# Redesigning a Nanobody Against an Algoriphagus Lipoprotein

## The starting design and how it sits

The target was a lipoprotein from the bacterium Algoriphagus, possibly a single domain of it. The binder was a nanobody of 118 residues, numbered here sequentially along the chain. Every structure and every change in binding described below was computed, not measured; whether any of these designs binds in reality is unknown.

Target sequence: MKINYLVAFATMLVFSFSCQEKENPIQACGVENPVANLTWLNERVEELESTEFGRNYSYISEVLYQGQTLFMEGNCCPNCNSVFTYYDCQGNLFEDEIASTEVTENKLIWKSESSLCTVGE

Starting design: QVQLQESGGGLVQAGGSLRLSCAGSGRWSSVENVAWFRQAPGKEREFVSSIQLGFGVTVYRDSVKGRFTIARDNAANAVYLQMNSLKPEDTAVYYCAAQVAFESDFYWGQGTQVTVSS

Predicted complex (target, then binder):
């Protein structure tokens, strides 16, 4: 009459299976690879790729501002003033002034293959 | 106001190395970008490299890529340009320049001379 406890123990070991969930990187704006998967950003990148200035000098980074993901468009143009343009996840210009010390987690997400810039690292 | 002071220039043989320093003071917390420019006699000033102070994103002129490395030291309010494999064509006055948030103009240092002899 005590052999049934051994069968019950085997059943309880099956219940101890933990699903091993892989923790994947969190997507920006609810998507992975935003350049491919945010339509407005894909279109902006295509616009930049269509010009010599965009191919040579423009780049886009993902940044965090007060817990909010923004996309920062900059350039490495040798004779241009450096002006950063910020977009929200919906592609709206973020018109409030943002100091660079207020953004974190700057991650390059696009520059042209033919870019004259070296960005990051 | 932001004030910048360059140092570390000098005379070096081709193939040698120098490290330039740009020490910042004043409204440093408002600086978004620090860049190195250079100007040889009779030539226009040209961009060399920059670093964004918020996250350390760096940019290089193609002709110095692989030879020059820009870095920041947040504790020292400073930016450095490590220049390796120097060539006579790198001879110039090197300036650091800072771009403050919401301003279009650079604040400039006084420059430091780099001379590379063949």
């Amino acid at each position: 009459m005590k052999i049934n406890y051994l069968v019950a123990f085997a059943t309880m070991l099956v219940f101890s299976f933990s699903c091993q969930e892989k923790e994947n990187p969190i997507q920006a704006c609810g998507v992975e690879n935003p350049v491919a998967n945010l339509t407005w950003l894909n279109e902006r990148v295509e616009e930049l790729e269509s010009t010599e200035f965009g191919r040579n000098y423009s780049y886009i980074s993902e940044v965090l501002y007060q817990g909010q993901t923004l996309f920062m468009e900059g350039n490495c143009c040798p004779n241009c003033n450096s002006v950063f343009t910020y977009y929200d996840c919906q592609g709206n210009l973020f018109e409030d002034e943002i100091a660079s010390t207020e953004v974190t987690e700057n991650k390059l997400i696009w520059k042209s293959e033919s870019s004259l810039c070296t960005v990051g690292e | 106001q932001v004030q910048l002071q360059e140092s570390g220039g000098g005379l070096v043989q081709a193939g040698g190395s120098l490290r330039l320093s740009c020490a910042g003071s004043g409204r440093w917390s408002s600086v978004e970008n620090v860049a190195w420019f250079r100007q040889a006699p009779g030539k226009e000033r040209e961009f060399v490299s920059s670093i964004q102070l918020g996250f350390g994103v760096t940019v290089y002129r193609d002709s110095v890529k692989g030879r020059f490395t820009i870095a920041r030291d947040n504790a020292a309010n400073a930016v450095y340009l490590q220049m390796n494999s120097l060539k006579p064509e790198d001879t110039a006055v090197y300036y650091c320049a800072a771009q403050v948030a919401f301003e279009s103009d650079f604040y400039w240092g006084q420059g430091t001379q780099v001379t590379v002899s063949s």

In the modelled complex, all three binder loops touched the target. In CDR1, the backbone of Ser29 hydrogen-bonded to the target's Thr101, Glu32 packed against Phe84 and Ala99 while its side chain bonded to the backbone of Ser100, and Asn33 bonded to Ser82. In CDR2, Gln52 bonded to Tyr59, Phe55 lay against Asn106, Val57 against Val119 and Val59 against Cys76. In CDR3, Gln99 bonded to the backbone of Ser82, Ala101 met Ala99, and Phe102 packed on Glu97, Ile98 and Ala99. From the framework, Phe47 rested on Pro78.

Each candidate below was built on the incumbent, the best design so far, and compared with it.

## V57S and A101S

The first candidate made two swaps. In CDR2, V57S replaced the valine that packed on the target's Val119; in CDR3, A101S replaced the alanine that met Ala99.

Once V57S and A101S were made, the interaction with the target was predicted to be severely undermined, so the starting design remained the incumbent. The model found no reliable placement for the pair, leaving no new contacts to read. Both swaps put a polar hydroxyl where a nonpolar side chain had met a nonpolar neighbor, which may be the reason, but the two effects cannot be separated.

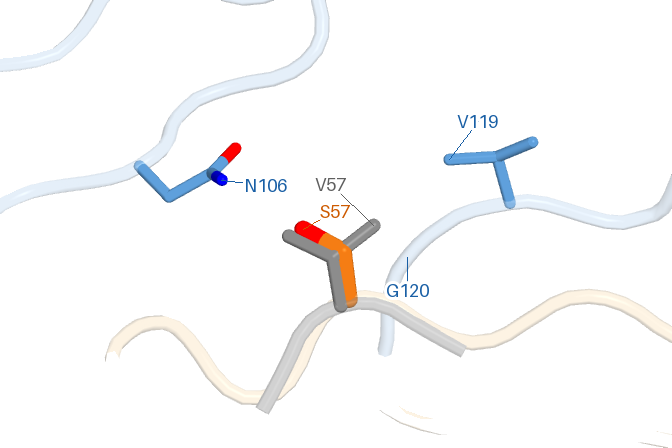
Close-up of V57S laid onto the earlier design's pose, near the target's Asn106, Val119 and Gly120, with the old side chain gray, the new one orange and the target's residues blue. These views use one predicted model apiece and draw its polar contacts as dashes; the text goes by what most predictions agree on, which may be fewer bonds.

## N33K, G56R and V57I

This candidate changed three positions. Asn33 in CDR1 hydrogen-bonded to the target's Ser82, Gly56 in CDR2 had no steady contact, and Val57 packed on Val119.

The N33K, G56R, V57I variant was predicted to bind far better, and all three swaps were carried forward. The Lys33 side chain bonded to the backbone of Cys77 and Cys80. Arg56 paired backbone to backbone with Gly120 and packed on it, while Ile57 packed on Tyr59, Leu108 and Cys117. Nearby, Phe55 now reached Phe84, and Glu32 gained a bond to Ser100 but lost its packing on Ala99. Longer side chains probably covered more of the target, though the three swaps share the credit.

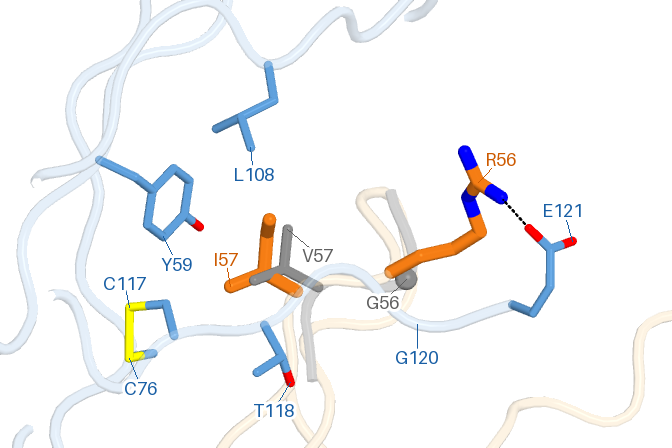
Close-up of V57I and G56R, with the old binder laid onto the new pose, near the target's Tyr59, Cys76, Leu108, Cys117, Thr118, Gly120 and Glu121.

## F102M

Phe102 sat in CDR3, packed on the target's Glu97, Ile98 and Ala99. The single swap was to methionine, also nonpolar but without a ring.

Owing to F102M, the complex was expected to weaken, and the incumbent stood. Met102 did no more than graze Ser82, and Gln99 lost its bond to Asn81. The likely reason is that methionine has no broad aromatic face with which to cover the same patch.

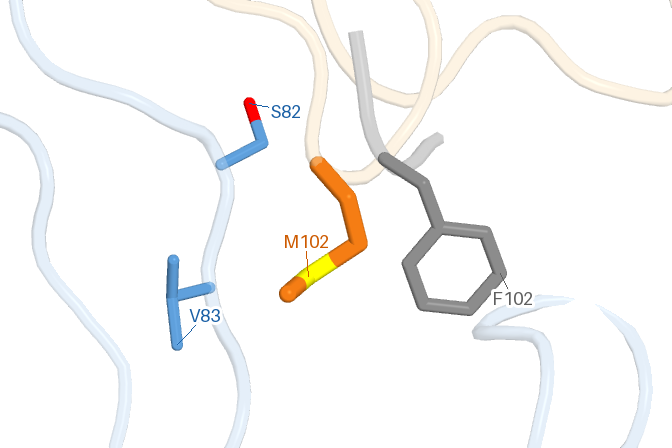
Close-up of F102M, with the old binder laid onto the new pose, near the target's Ser82 and Val83.

## E32T

Glu32, in CDR1, packed on the target's Phe84 and Ser100, and its side chain hydrogen-bonded to both the side chain and the backbone of Ser100. The swap was to threonine.

Once E32T was made, the interaction was predicted to be badly undermined, and Glu32 was kept. Thr32 made only passing contact with Ser82 and Ser100. Bonds from Thr58 to Thr118 and from Gln99 to Asn81 disappeared too. Threonine is shorter and carries no charge, so it probably could not replace what glutamate did beside Ser100.

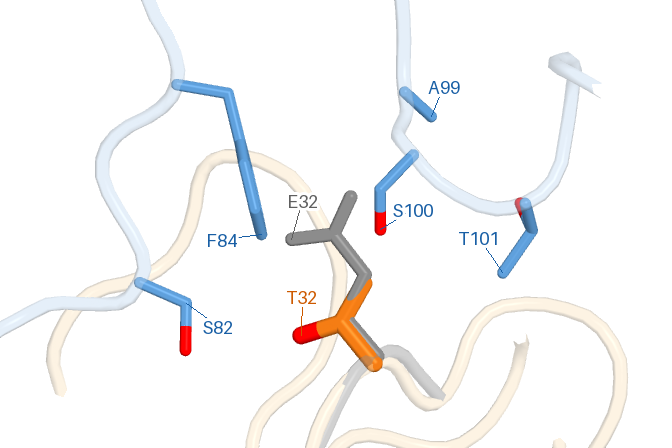
Close-up of E32T near the target's Ser82, Phe84, Ala99, Ser100 and Thr101.

## R56G

This swap returned one CDR2 position to its original glycine while leaving Lys33 and Ile57 in place. Arg56 paired with the target's Gly120 through the backbone and packed on it.

The R56G variant was predicted to bind worse, so Arg56 stayed. Gly56 only brushed Thr118, Val119 and Gly120, and Phe55 lost its packing on Phe84. With nothing else changed, the result suggests that Arg56 had earned part of the earlier gain, plausibly because glycine has no side chain to lay on the target.

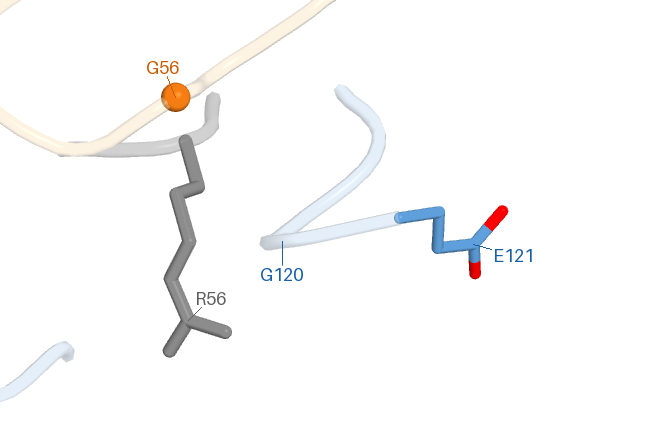
Close-up of R56G near the target's Gly120 and Glu121.

## S29N, T58L and F102V

Three positions changed together. Ser29 in CDR1 made only slight contact with the target's Thr101. Thr58 in CDR2 paired with Thr118 through the backbone and added side-chain hydrogen bonds to it. Phe102 in CDR3 packed on Glu97, Ile98 and Ala99.

Owing to S29N, T58L and F102V, the complex was predicted to weaken, and none was adopted. Asn29 touched Thr101 as lightly as serine had. Leu58 kept the backbone pairing and packed on Gly120, but lost the side-chain bonds. Val102 merely skimmed Ser82. The smaller, ringless valine may have cost the most, in keeping with F102M, but the trio does not isolate it.

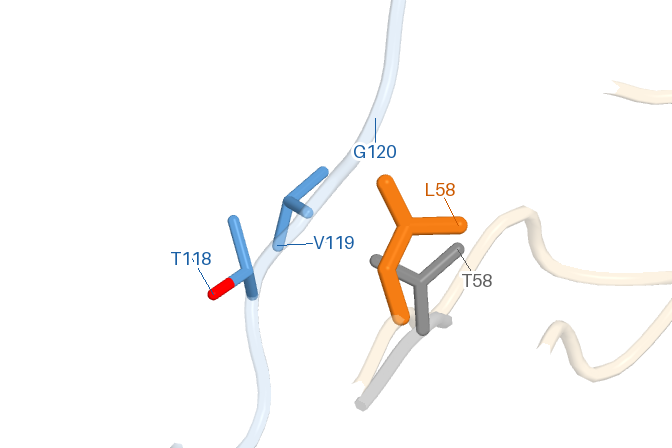
Close-up of T58L near the target's Thr118, Val119 and Gly120.

## S104G

Ser104, in CDR3, lay at the edge of the interface, in faint contact with the target's Asn81. The swap to glycine removed its side chain.

Once S104G was made, the interaction was predicted to be preserved much as in the incumbent, which was retained. Gly104 stayed just as loosely near Asn81. The serine side chain had probably contributed little.

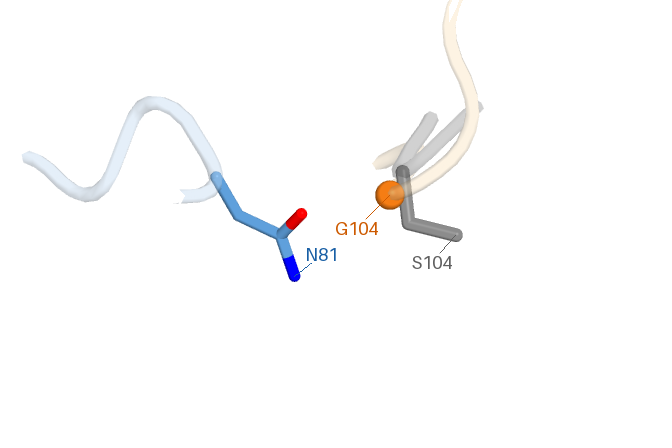
Close-up of S104G near the target's Asn81.

## S104D

The same position was tested with aspartate, which is larger than serine and negatively charged. The starting point was again Ser104's faint contact with the target's Asn81.

The S104D variant was predicted to bind about equally well, and Ser104 was kept. Asp104 did form a hydrogen bond to Asn81, yet no gain was forecast. One added bond at this edge seems to have counted for little.

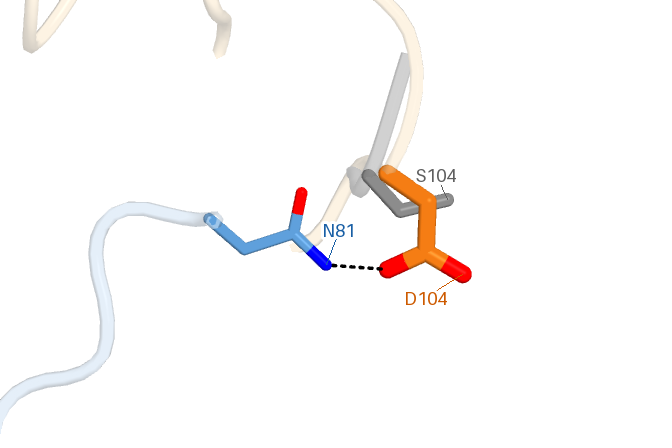
Close-up of S104D near the target's Asn81.

## Q52F

Gln52, in CDR2, packed on the target's Tyr59 and hydrogen-bonded to it, and its side chain also bonded to the backbone of Asn75. Phenylalanine offered a large aromatic ring instead.

Owing to Q52F, the complex was predicted to weaken, and Gln52 remained. Phe52 packed on Asn75, Cys76 and Phe84, but both of glutamine's bonds were gone, as were some of those between Thr58 and Thr118. The phenylalanine side chain cannot form ordinary hydrogen bonds, and its added packing apparently did not compensate.

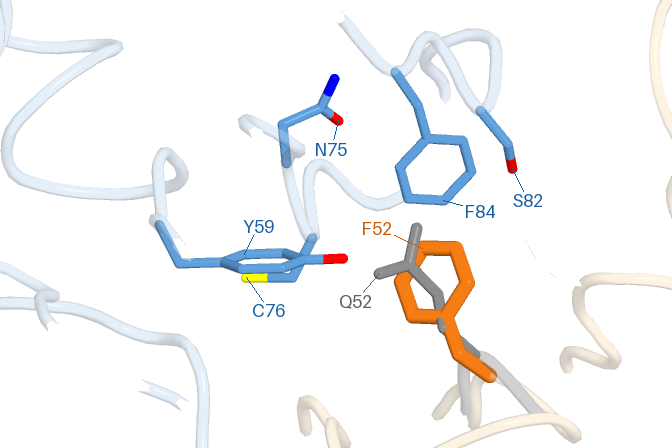
Close-up of Q52F near the target's Tyr59, Asn75, Cys76, Ser82 and Phe84.

## V31L and K33Y

Both swaps fell in CDR1. Val31 barely met the target's Thr101, whereas the Lys33 side chain bonded to the backbone of Cys77 and Cys80.

Once V31L and K33Y were made, the interaction was predicted to be severely undermined, and the incumbent was unchanged. No dependable pose emerged, so the new contacts are unknown. Tyrosine lacks lysine's positive charge, a possible cause, though V31L cannot be excluded.

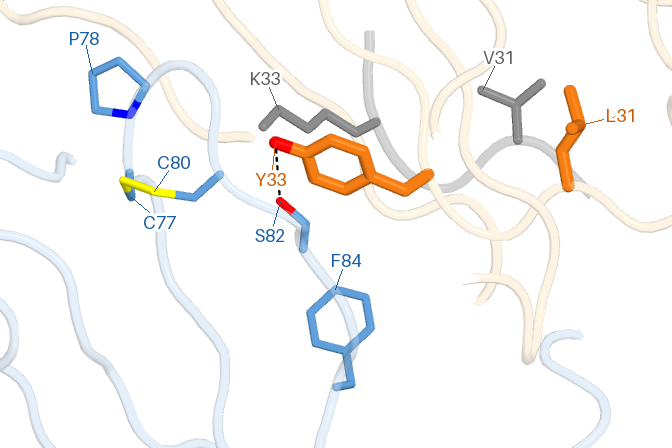
Close-up of K33Y and V31L near the target's Cys77, Pro78, Cys80, Ser82 and Phe84.

## F55W, Q99K and S104T

This candidate combined one CDR2 swap with two in CDR3. Phe55 packed on the target's Met72, Phe84, Ser100, Val103 and Asn106. Gln99 hydrogen-bonded to Asn81 and Ser82, including the backbone of Ser82. Ser104 hardly met Asn81.

The F55W, Q99K, S104T variant was predicted to bind far worse, and all three swaps were dropped. Trp55 kept most of the packing and gained a bond to Tyr59, and Thr104 packed on Asn81. Lys99, however, bonded only to Asn81. Losing the bonds to Ser82 may have hurt, but the contacts do not explain so large a drop or assign it to one swap.

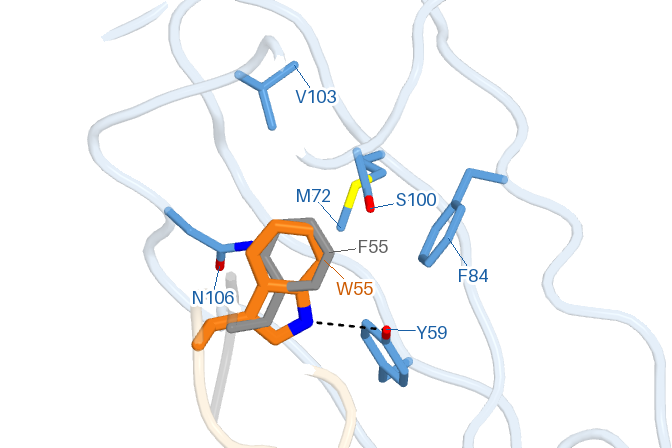
Close-up of F55W near the target's Tyr59, Met72, Phe84, Ser100, Val103 and Asn106.

## S29Q and I57Q

Ser29, in CDR1, had only slight contact with the target's Thr101. Ile57, in CDR2, packed on Tyr59, Leu108 and Cys117. Both became glutamine.

Owing to S29Q and I57Q, the complex was predicted to weaken greatly, and Ile57 and Ser29 stayed. Again the model settled on no convincing pose. Polar glutamine probably suited the largely nonpolar surroundings of position 57 poorly, although the pair was not separated.

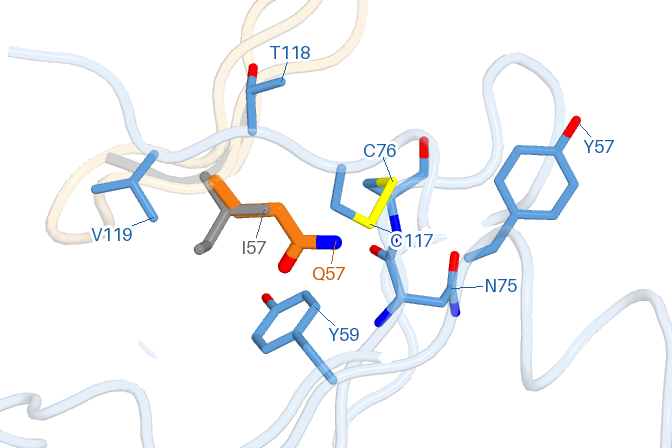
Close-up of I57Q laid onto the earlier design's pose, near the target's Tyr57, Tyr59, Asn75, Cys76, Cys117, Thr118 and Val119.

## F55N

Phe55 was revisited alone. It still packed on the target's Met72, Phe84, Ser100, Val103 and Asn106, and asparagine would be both smaller and polar.

Once F55N was made, the interaction was predicted to be strengthened, and Asn55 joined the incumbent. It hydrogen-bonded to Tyr59 and packed on Tyr59 and Asn106. Gln52 gave up its bonds to Tyr59 and the backbone of Asn75, and Glu32 its bond to the Ser100 side chain. A small polar side chain may simply suit the polar groups of Tyr59 and Asn106, though the count of contacts alone would not have foretold a gain.

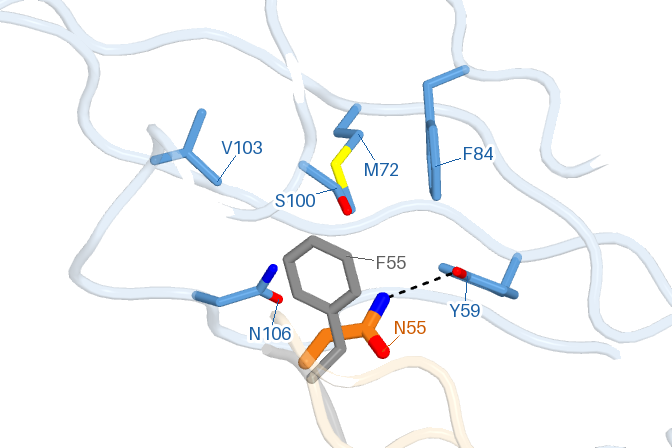
Close-up of F55N near the target's Tyr59, Met72, Phe84, Ser100, Val103 and Asn106.

## T58S

Thr58, in CDR2, paired with the target's Thr118 through the backbone and also bonded to it through its side chain. Serine kept the hydroxyl and lost a methyl group.

The T58S variant was predicted to bind about equally well, and Thr58 was kept for the time being. Ser58 held the backbone pairing but not the side-chain bonds, while Glu32 regained its bond to Ser100. The backbone pairing was probably the more important part of this contact.

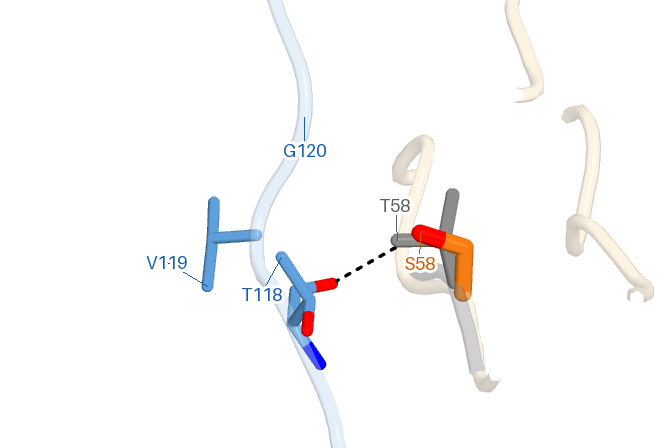
Close-up of T58S near the target's Thr118, Val119 and Gly120.

## W28Y and T58S

The same serine swap returned with a partner in CDR1. Trp28 had no steady contact with the target, and Thr58 had its backbone and side-chain bonds to Thr118.

Owing to W28Y and T58S, the complex was predicted to strengthen, and both swaps were carried forward. Tyr28 still had no steady contact. Ser58 kept its backbone pairing, Glu32 regained its bond to Ser100, and Val59 now packed on Pro78. Since T58S alone had changed little, the gain points to W28Y or to the combination, but the contacts do not show how it arose.

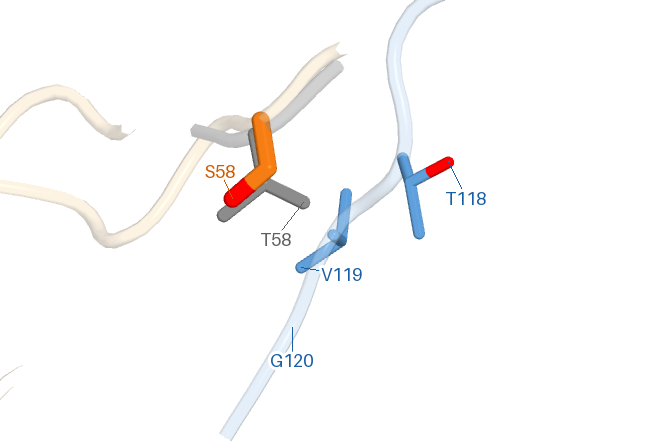
Close-up of T58S, made together with W28Y, near the target's Thr118, Val119 and Gly120.

## S29R

Ser29, in CDR1, was changed alone this time. It made only marginal contact with the target's Thr101, and arginine brought length and a positive charge.

Once S29R was made, the interaction was predicted to be preserved about as before, and Ser29 was retained. Arg29 touched Thr101 no more firmly. The longer side chain apparently found no useful partner.

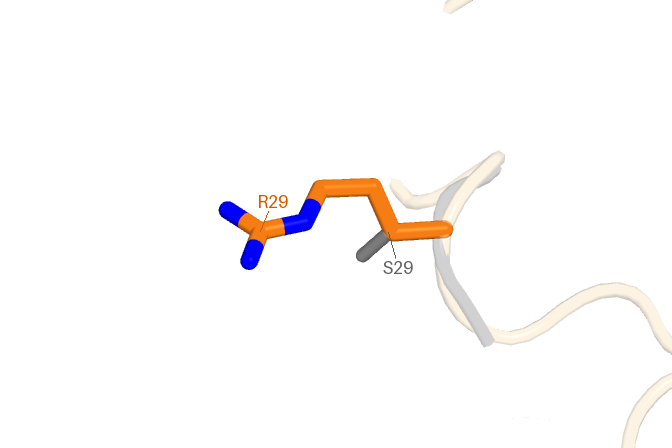
Close-up of S29R, where no target residue is close enough to be drawn.

## S58K

Ser58, in CDR2, paired backbone to backbone with the target's Thr118. Lysine would put a long, charged side chain there.

The S58K variant was predicted to bind far worse, and Ser58 stayed. Lys58 kept the pairing and packed on Gly120, but Asn55 lost its packing on Asn106 and Val59 its packing on Pro78. A bulky charged side chain may have disturbed its neighbors, though these contacts do not fully account for so large a loss.

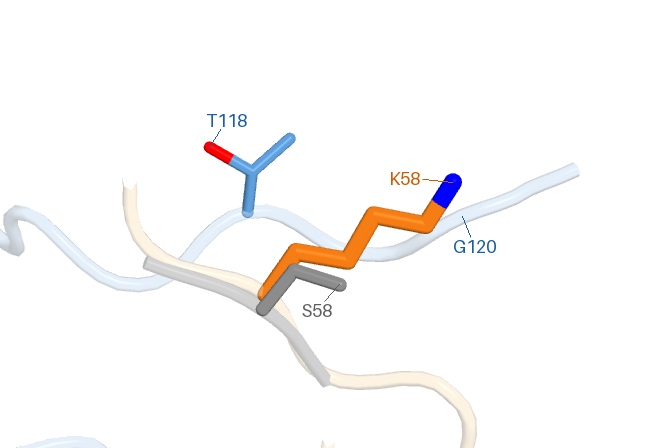
Close-up of S58K near the target's Thr118 and Gly120.

## The best design

The overall best was the candidate that added W28Y and T58S. Relative to the start it carried W28Y, N33K, F55N, G56R, V57I and T58S, and it was predicted to bind far better.

Final design: QVQLQESGGGLVQAGGSLRLSCAGSGRYSSVEKVAWFRQAPGKEREFVSSIQLGNRISVYRDSVKGRFTIARDNAANAVYLQMNSLKPEDTAVYYCAAQVAFESDFYWGQGTQVTVSS

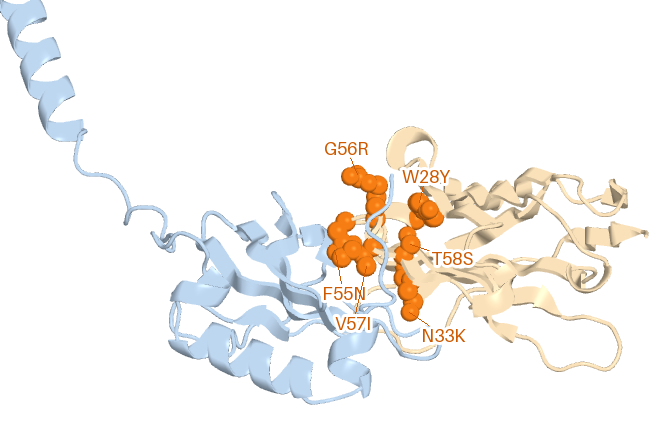
The whole final complex, with the target pale blue, the binder pale orange and the side chains that differ from the start shown as orange spheres.

## What this target wants from a binder

The predictions favored a CDR2 that lies along the target's Thr118 to Gly120 stretch. Position 56 wanted arginine: reverting it alone to glycine was costly. Position 57 seemed to want a branched, nonpolar side chain near Tyr59, Leu108 and Cys117; serine and glutamine both accompanied large losses, though always with a second swap. Position 58 tolerated threonine or serine, whereas lysine was strongly disfavored, and leucine fell within a losing trio. Position 55 favored small, polar asparagine over phenylalanine, and position 52 favored glutamine, with its hydrogen bonds, over phenylalanine.

In CDR1, Glu32 appeared essential beside Ser100. Lys33 looked favorable near the backbone of Cys77 and Cys80, but it was never tested alone. Position 29 offered little to gain, and the benefit seen with Tyr28 remains unexplained.

In CDR3, position 102 called for phenylalanine against Glu97, Ile98 and Ala99. Gln99, bonded to Asn81 and Ser82, and Ala101, set against Ala99, were best left alone, although each was changed only in company. Position 104 accepted glycine or aspartate without benefit. Above all, the predictions advised against placing polar side chains at position 57, shortening Glu32, or counting contacts as though each were worth the same.